# Substitutions in a minibinder against an Imm26 family immunity protein

How can a small protein cover a surface where greasy side chains lie among charges of both signs? Burying nonpolar groups is favorable, but burying a charge costs it its water and usually calls for a partner. A site on an Imm26 family immunity protein from Gammaproteobacteria, formed largely of loops and strands, poses this problem for a 67-residue minibinder.

Target sequence: MKKIDVGTCFYIPLENGEFGFGYIVYDEQFLIVNIFDFKSNSCKDVISAFSRPLLIEGWLIDVVVFAKIKNAMYPKWELLRKVIYDNPRFPVNPIVVYGLPNRLKCLNYVTGDTFDATDDDVKTYPKFITRHCDYYSAFVRLKYSGVQFDSLQFDENLDCYIPVLNGL

Starting binder: MKKRYIEINLYSEEKDGKLRIYVRFGNSPIVLVPGIDENTSKEEVERQLDRGSKIYDELIKLAMELR

Predicted starting complex, target first:
Amino acid sequence: MKKIDVGTCFYIPLENGEFGFGYIVYDEQFLIVNIFDFKSNSCKDVISAFSRPLLIEGWLIDVVVFAKIKNAMYPKWELLRKVIYDNPRFPVNPIVVYGLPNRLKCLNYVTGDTFDATDDDVKTYPKFITRHCDYYSAFVRLKYSGVQFDSLQFDENLDCYIPVLNGL
Amino acid sequence: MKKRYIEINLYSEEKDGKLRIYVRFGNSPIVLVPGIDENTSKEEVERQLDRGSKIYDELIKLAMELR
Repeated sequence: MKKIDVGTCFYIPLENGEFGFGYIVYDEQFLIVNIFDFKSNSCKDVISAFSRPLLIEGWLIDVVVFAKIKNAMYPKWELLRKVIYDNPRFPVNPIVVYGLPNRLKCLNYVTGDTFDATDDDVKTYPKFITRHCDYYSAFVRLKYSGVQFDSLQFDENLDCYIPVLNGL
Repeated sequence: MKKRYIEINLYSEEKDGKLRIYVRFGNSPIVLVPGIDENTSKEEVERQLDRGSKIYDELIKLAMELR
């Protein structure tokens, strides 16, 4: 997929004919988005979202959410390539956590600097991990429903993602 | 416009009952952790993680230089 311009908006098909909305914050080596705390019955109603606070901020996702995936449980998200949010909120600290278990590091994706991750950094910053496209759709749907959770786990018996509290 | 950038994505999978971790560097899959399970010795787990982490750091640095 071609690089997506910062500020480009998109919509997310939700349950019951509703739509969520968001915009691109970063799309280089990985994709970061913000999601508005706004739903509408019209996928064209993105401008109304601009006055709303963020539901999810600084969320590192996979561009696969915009692709048609065989046997996906949820509809793909749709880019609104002609709609640019002209005052996007950017992270104060443009940091992502990457690495292998017990060897986690921080990357400042503006400067390119790397340094060892503290336990606080791991709790604070988005993790550089790739998930199935259905993970992201399930995640955002649960956030809109007000369910409290830290992550999702795929339950093979239910054939769906379920919310998990990690017990901090 | 820049010529292109290198996408880098971390993936994990369970293959033949073992945890495998790789990074997709552009279109190229690069194995970081070839396989760990409950029967893998503590020393071998640490060796795979150390080796994989060094490779991952080099790929991150390279991706940032090529942006």

Every structure here is a computed model, and every verdict on binding is a prediction drawn from it, not a measurement. All substitutions are in the binder, and each variant is built on and compared with the reference, the best design up to that point.

## Leucine in place of Tyr56

The leucine variant should bind the target more tightly than the starting design. From the binder's helix, leucine lies against target Tyr98 and Gly99 just as tyrosine does, while binder Val33 gains contact with target Leu100. A smaller, wholly nonpolar side chain may let the surfaces settle together. This variant becomes the reference.

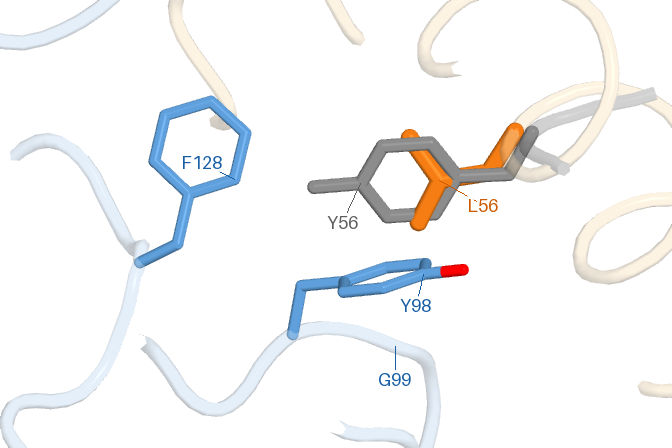
Leucine in place of Tyr56 near target Tyr98, Gly99 and Phe128, with the old side chain gray, the new one orange and target residues blue. Dashes in these pictures mark polar contacts in a single prediction; the text counts only contacts that most of the models share.

## Isoleucine in place of Phe25

Isoleucine is predicted to render the binder neither more nor less potent. Neither side chain makes lasting contact with the target from this loop, and the reference stands.

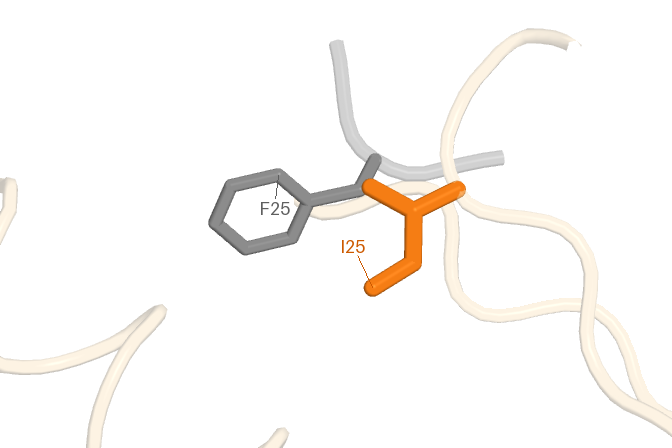
Isoleucine in place of Phe25, with no target residue near enough to show.

## Tyrosine in place of Asp57

With tyrosine here, predicted engagement of the target wanes sharply. The helix's aspartate hydrogen-bonds to target Tyr98 and forms a salt bridge with target Lys105. A bulky, neutral ring cannot supply that charge pairing, though the variant's placement is too uncertain to interpret. Aspartate stays.

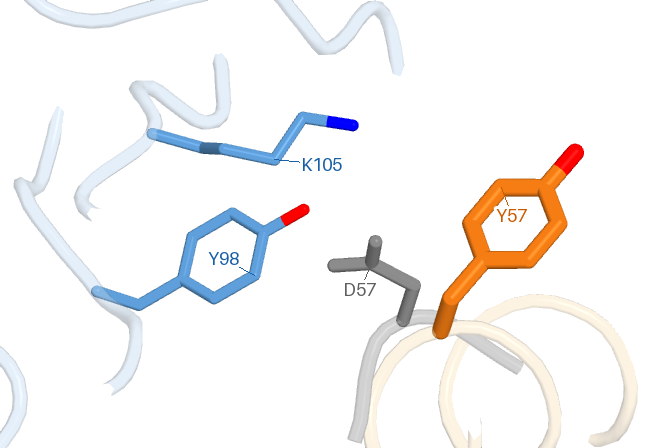
Tyrosine in place of Asp57, overlaid on the earlier pose beside target Tyr98 and Lys105.

## Isoleucine in place of Glu46 and lysine in place of Ile60

With these two helix substitutions, computed binding comes out far weaker. In the reference, Glu46 pairs with target Arg103, and Ile60 rests against target Tyr98, Leu107 and Phe128. The variant has no reliable bound arrangement, so either the lost salt bridge or the charge among hydrophobic neighbors could be responsible. Both are discarded.

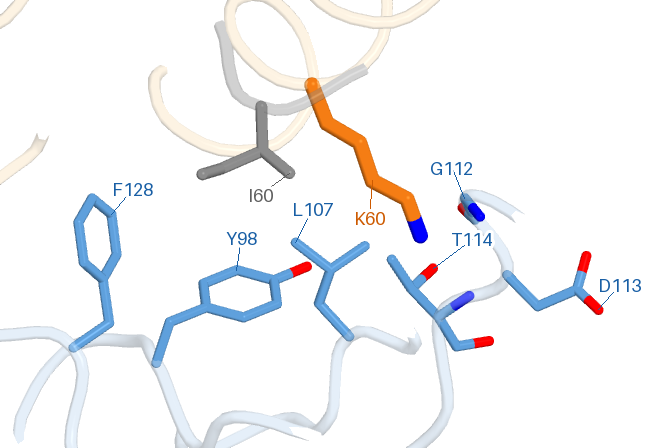
Lysine in place of Ile60, overlaid on the earlier pose near target Tyr98, Leu107 and Phe128.

## Arginine in place of Glu7 and phenylalanine in place of Tyr22

This pair is predicted to leave the binder better able to bind. Glu7, in the N-terminal loop, only grazes target Gln29 and Val63, whereas arginine lies against target Asp62 and forms a salt bridge with it. Binder Ile6 gains a backbone hydrogen bond with target Gln29, although binder Asn9 loses its bond to target Thr130.

Position 22, on the second strand, makes no steady contact either way. The new charge pair is a plausible explanation, but the substitutions are not tested apart. Both enter the reference.

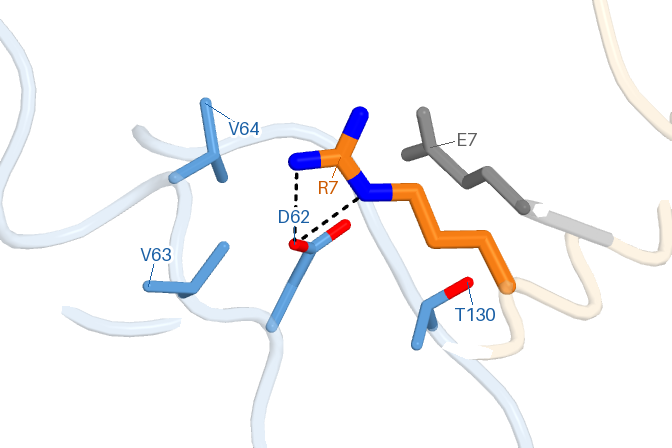
Arginine in place of Glu7 near target Asp62, Val63 and Thr130, with the old binder overlaid on the new pose.

## Phenylalanine in place of Lys2 and glutamine in place of Leu32

This variant should bind less tightly than the reference. Lys2 merely brushes target Met1, while phenylalanine reaches target Val63, Val64 and Ala67. On the third strand, however, glutamine gives up leucine's contact with target Leu100, which binder Ile21 also loses. Those losses may outweigh the new packing, and neither substitution is kept.

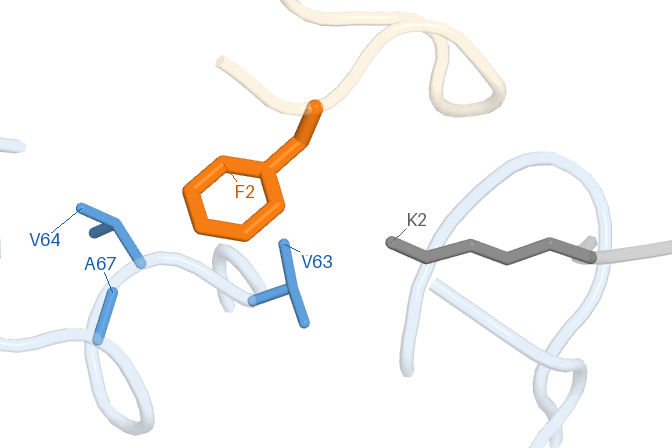
Phenylalanine in place of Lys2 near target Val63, Val64 and Ala67, with the old binder overlaid on the new pose.

## Phenylalanine in place of Leu49

Phenylalanine leaves the binder's predicted potency about the same. Both side chains reach from the helix to target Leu100 and Arg103, so the ring seems to fit without adding anything. Leucine remains.

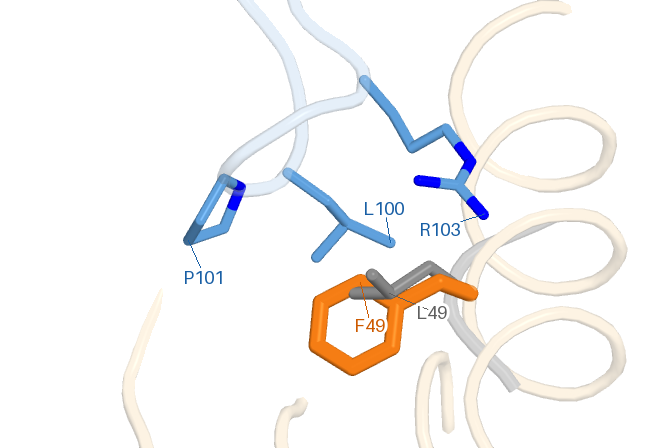
Phenylalanine in place of Leu49 beside target Leu100, Pro101 and Arg103.

## Asparagine in place of Ile6 and glutamine in place of Leu32

With this pair, modelled engagement falls steeply. Ile6 contacts target Gln29 and Phe128 and shares a backbone hydrogen bond with the former, but asparagine only skims target Glu28 and Gln29. Glutamine again fails to hold target Leu100. The binder shifts, and its Tyr5 loses target Asp27 and Phe30. Both substitutions trade hydrophobic surface for an amide, so the blame cannot be divided. Neither is retained.

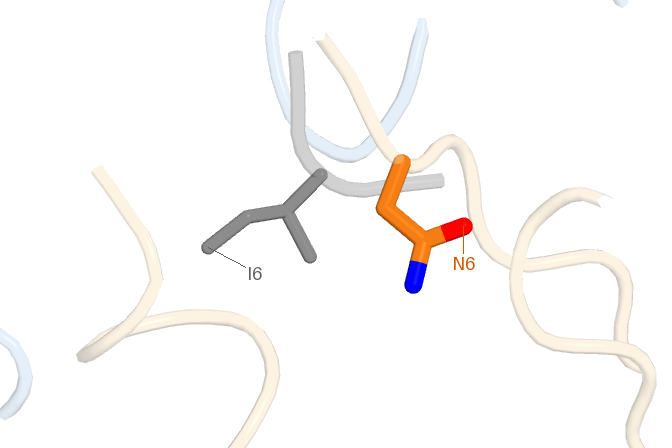
Asparagine in place of Ile6, with the old binder overlaid on the new pose and no target residue near enough to show.

## Histidine in place of Asp57

With histidine, predicted binding comes out far weaker. The hydrogen bond to target Tyr98 and the salt bridge to target Lys105 give way to glancing contact, and the binder moves. Like tyrosine, histidine is larger than aspartate and lacks its negative charge, suggesting that this spot wants a compact carboxylate. The reference is unchanged.

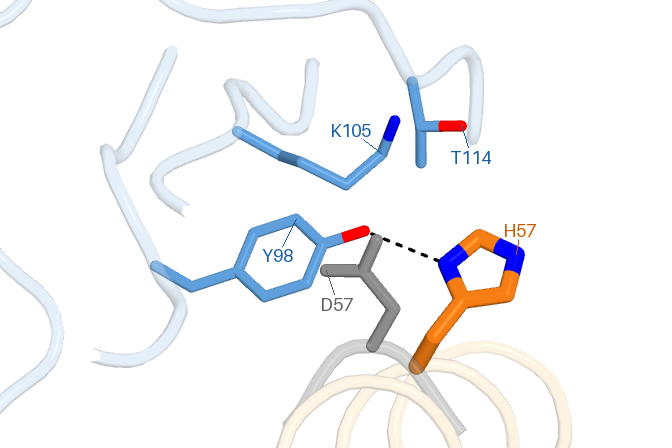
Histidine in place of Asp57 near target Tyr98, Lys105 and Thr114.

## Valine in place of Leu10

Valine is expected to leave the binder better able to bind. On the first strand, it only just reaches target Ile129, which leucine contacts well, while binder Ile21 gains target Pro101. Valine's branched shape suits strands, but the contacts do not clearly explain the gain. This is the new reference.

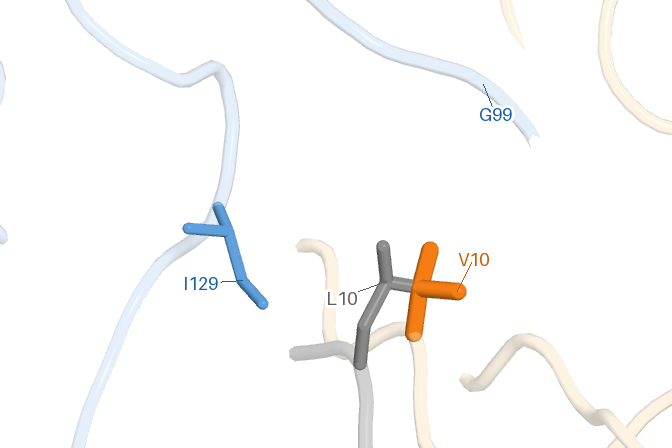
Valine in place of Leu10 near target Gly99 and Ile129.

## Alanine in place of both Val33 and Leu56

The double alanine variant should bind much less tightly. Position 33, on the third strand, loses its faint contact with target Leu100, and position 56 keeps target Tyr98 but loses Gly99. Binder Ile6 also comes away from target Gln29 and Phe128. Methyl groups may leave too much space unfilled, though neither substitution is isolated. Both are dropped.

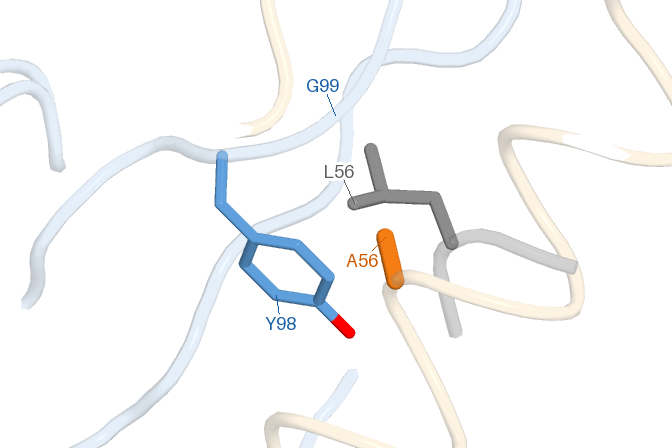
Alanine in place of Leu56 beside target Tyr98 and Gly99.

## Valine in place of Arg7

Valine is predicted to render the binder far less potent. Short and uncharged, it loses the salt bridge with target Asp62 and only grazes target Thr130. The backbone of binder Ile8 also loses a hydrogen bond to that threonine. Arginine appears to help hold this loop against the target, and it stays.

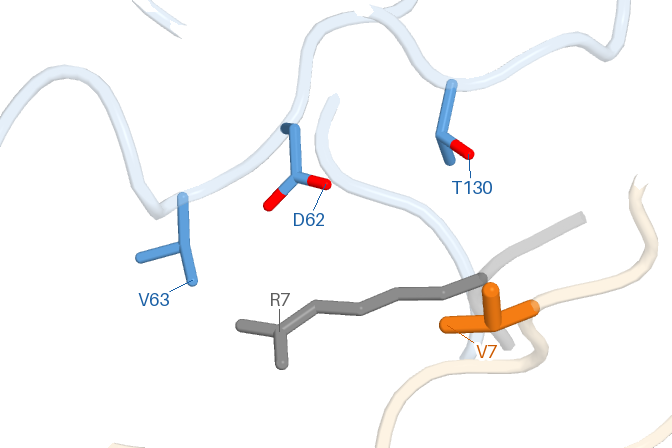
Valine in place of Arg7 near target Asp62, Val63 and Thr130.

## Leucine in place of Ile21

With leucine, computed engagement wanes. Isoleucine extends from the second strand to target Leu100 and Pro101, whereas leucine scarcely reaches either. The two are isomers, so the difference probably lies in where the side chain puts its bulk. The substitution is set aside.

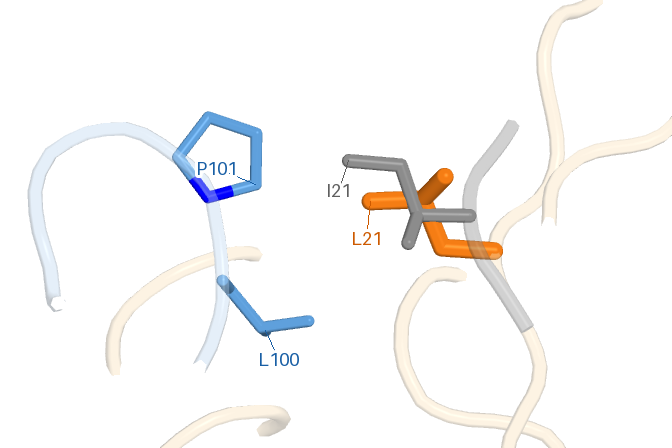
Leucine in place of Ile21 beside target Leu100 and Pro101.

## Lysine in place of Arg7

With lysine, predicted binding comes out weaker, though the drop is smaller than with valine. Lysine preserves the salt bridge to target Asp62 but not the packing against it. Charge thus seems to supply part of the benefit, and arginine's broad, flat guanidinium group may supply the rest. Arginine is retained.

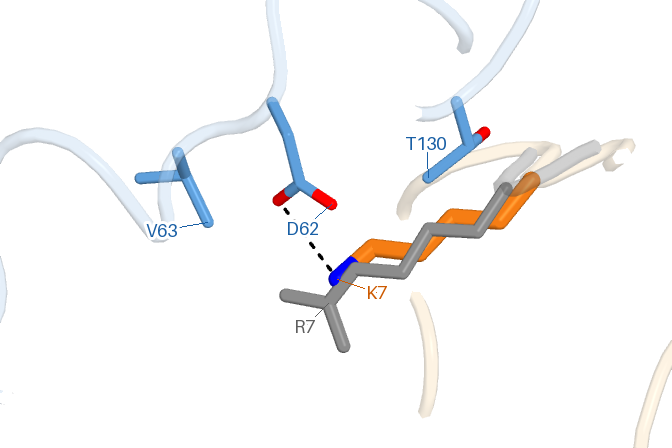
Lysine in place of Arg7 near target Asp62, Val63 and Thr130.

## Tryptophan in place of Ile21

Tryptophan is predicted to leave the binder better able to bind. Its partners are still target Leu100 and Pro101, but the indole ring may cover them more fully, as aromatic faces stack well against proline. This fits the weaker prediction for leucine, which hardly reaches them. Tryptophan joins the reference.

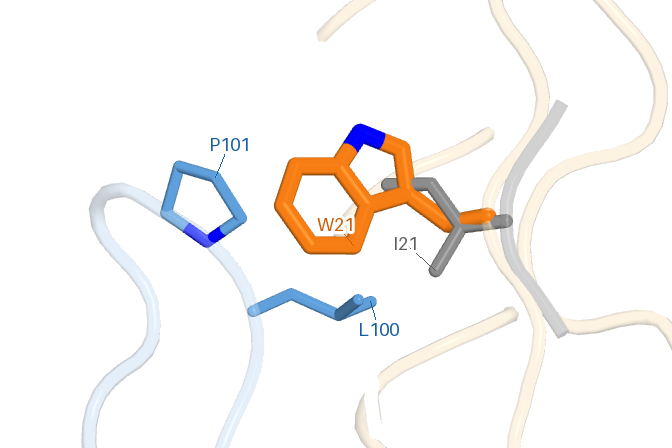
Tryptophan in place of Ile21 beside target Leu100 and Pro101.

## Lysine in place of Ile60

Lysine alone should make the binder bind far less tightly. It keeps isoleucine's contact with target Tyr98 and adds Leu107, but finds no acidic partner, and binder Met64 loses target Leu107 and Tyr109. An unpaired charge in nonpolar surroundings is the likely cost, and could also account for the earlier double substitution containing it. Isoleucine stays.

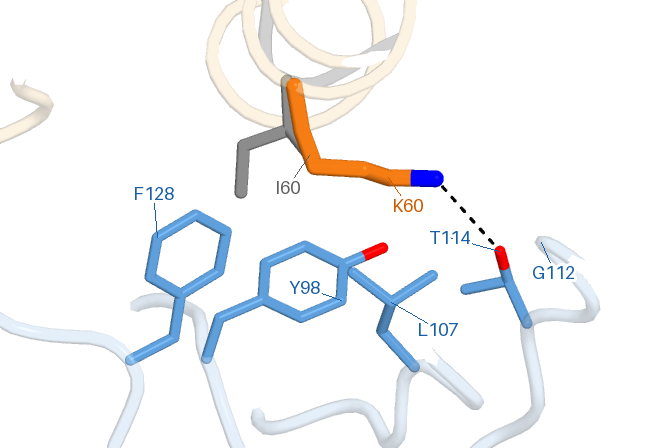
Lysine in place of Ile60 near target Tyr98, Leu107 and Phe128.

## Methionine in place of Leu32

Methionine renders the binder far less potent in the prediction. It still meets target Leu100, and binder Lys3 even gains a salt bridge with target Asp27, so the contacts do not explain the loss. Leucine's branched, less flexible shape may matter, and it is kept.

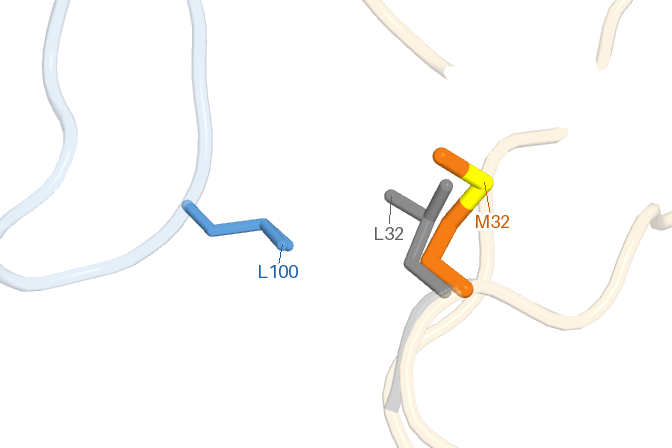
Methionine in place of Leu32 beside target Leu100.

## Alanine in place of Glu46

With alanine, predicted engagement persists essentially unchanged. The salt bridge to target Arg103 disappears, but binder Asp50 also pairs with that arginine, which may make the glutamate dispensable. The reference stands.

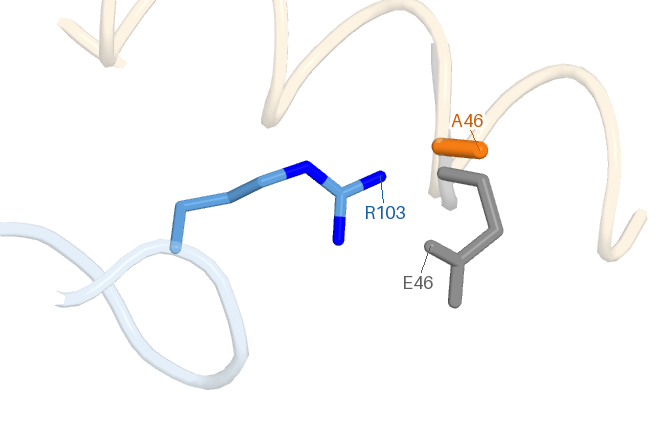
Alanine in place of Glu46 near target Arg103.

## Lysine in place of Leu32

With lysine, computed binding comes out far weaker. Position 32 loses target Leu100, as does binder Trp21. A charge probably suits this greasy patch poorly, although the methionine result suggests that being hydrophobic is not enough. Lysine is not carried forward.

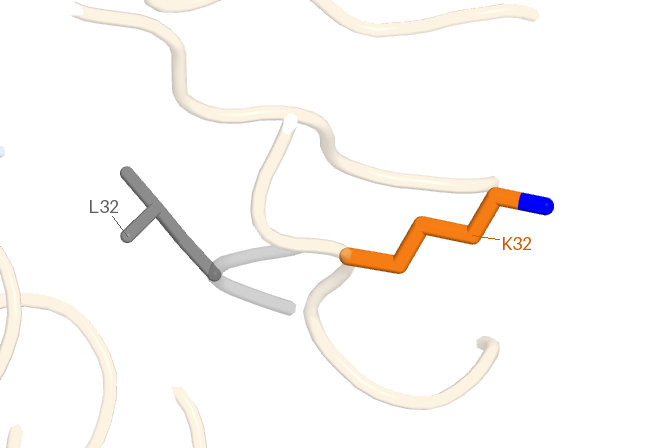
Lysine in place of Leu32, with the old binder overlaid on the new pose and no target residue near enough to show.

## The resulting design

The best design is the variant that introduces Trp21, and it also carries Arg7, Val10, Phe22 and Leu56. It is predicted to bind far more tightly than the starting binder, with a confidently modelled interface.

Final binder: MKKRYIRINVYSEEKDGKLRWFVRFGNSPIVLVPGIDENTSKEEVERQLDRGSKILDELIKLAMELR

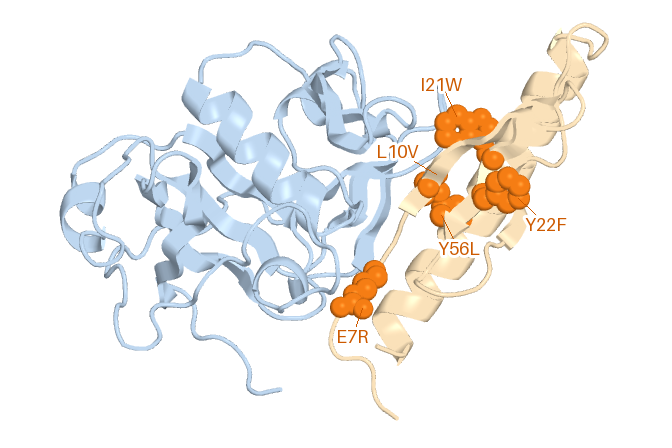
The final complex, with the target pale blue, the binder pale orange and side chains that differ from the start as orange spheres.

## What this target wants from a binder

The predictions favor well-shaped hydrophobic cover for target Leu100 and Pro101: a broad aromatic ring at binder position 21 and leucine at 32, with either leucine or phenylalanine at 49. Along the binder's helix, they favor leucine at 56 and isoleucine at 60 against target Tyr98, and aspartate at 57 to link that tyrosine with target Lys105.

In the binder's N-terminal loop, arginine at 7 is the preferred partner for target Asp62, while the neighboring Ile6 and Ile8 contact target Phe128 and form backbone hydrogen bonds with the target. Valine is favored over leucine at binder position 10, for unclear reasons, and positions 25 and 46 tolerate the single substitutions tried.

The predictions argue against lysine at binder position 32 or 60, rings at 57, and a short, uncharged side chain at 7. Even conservative exchanges call for care, since leucine at 21, lysine at 7 and methionine at 32 are all expected to weaken binding.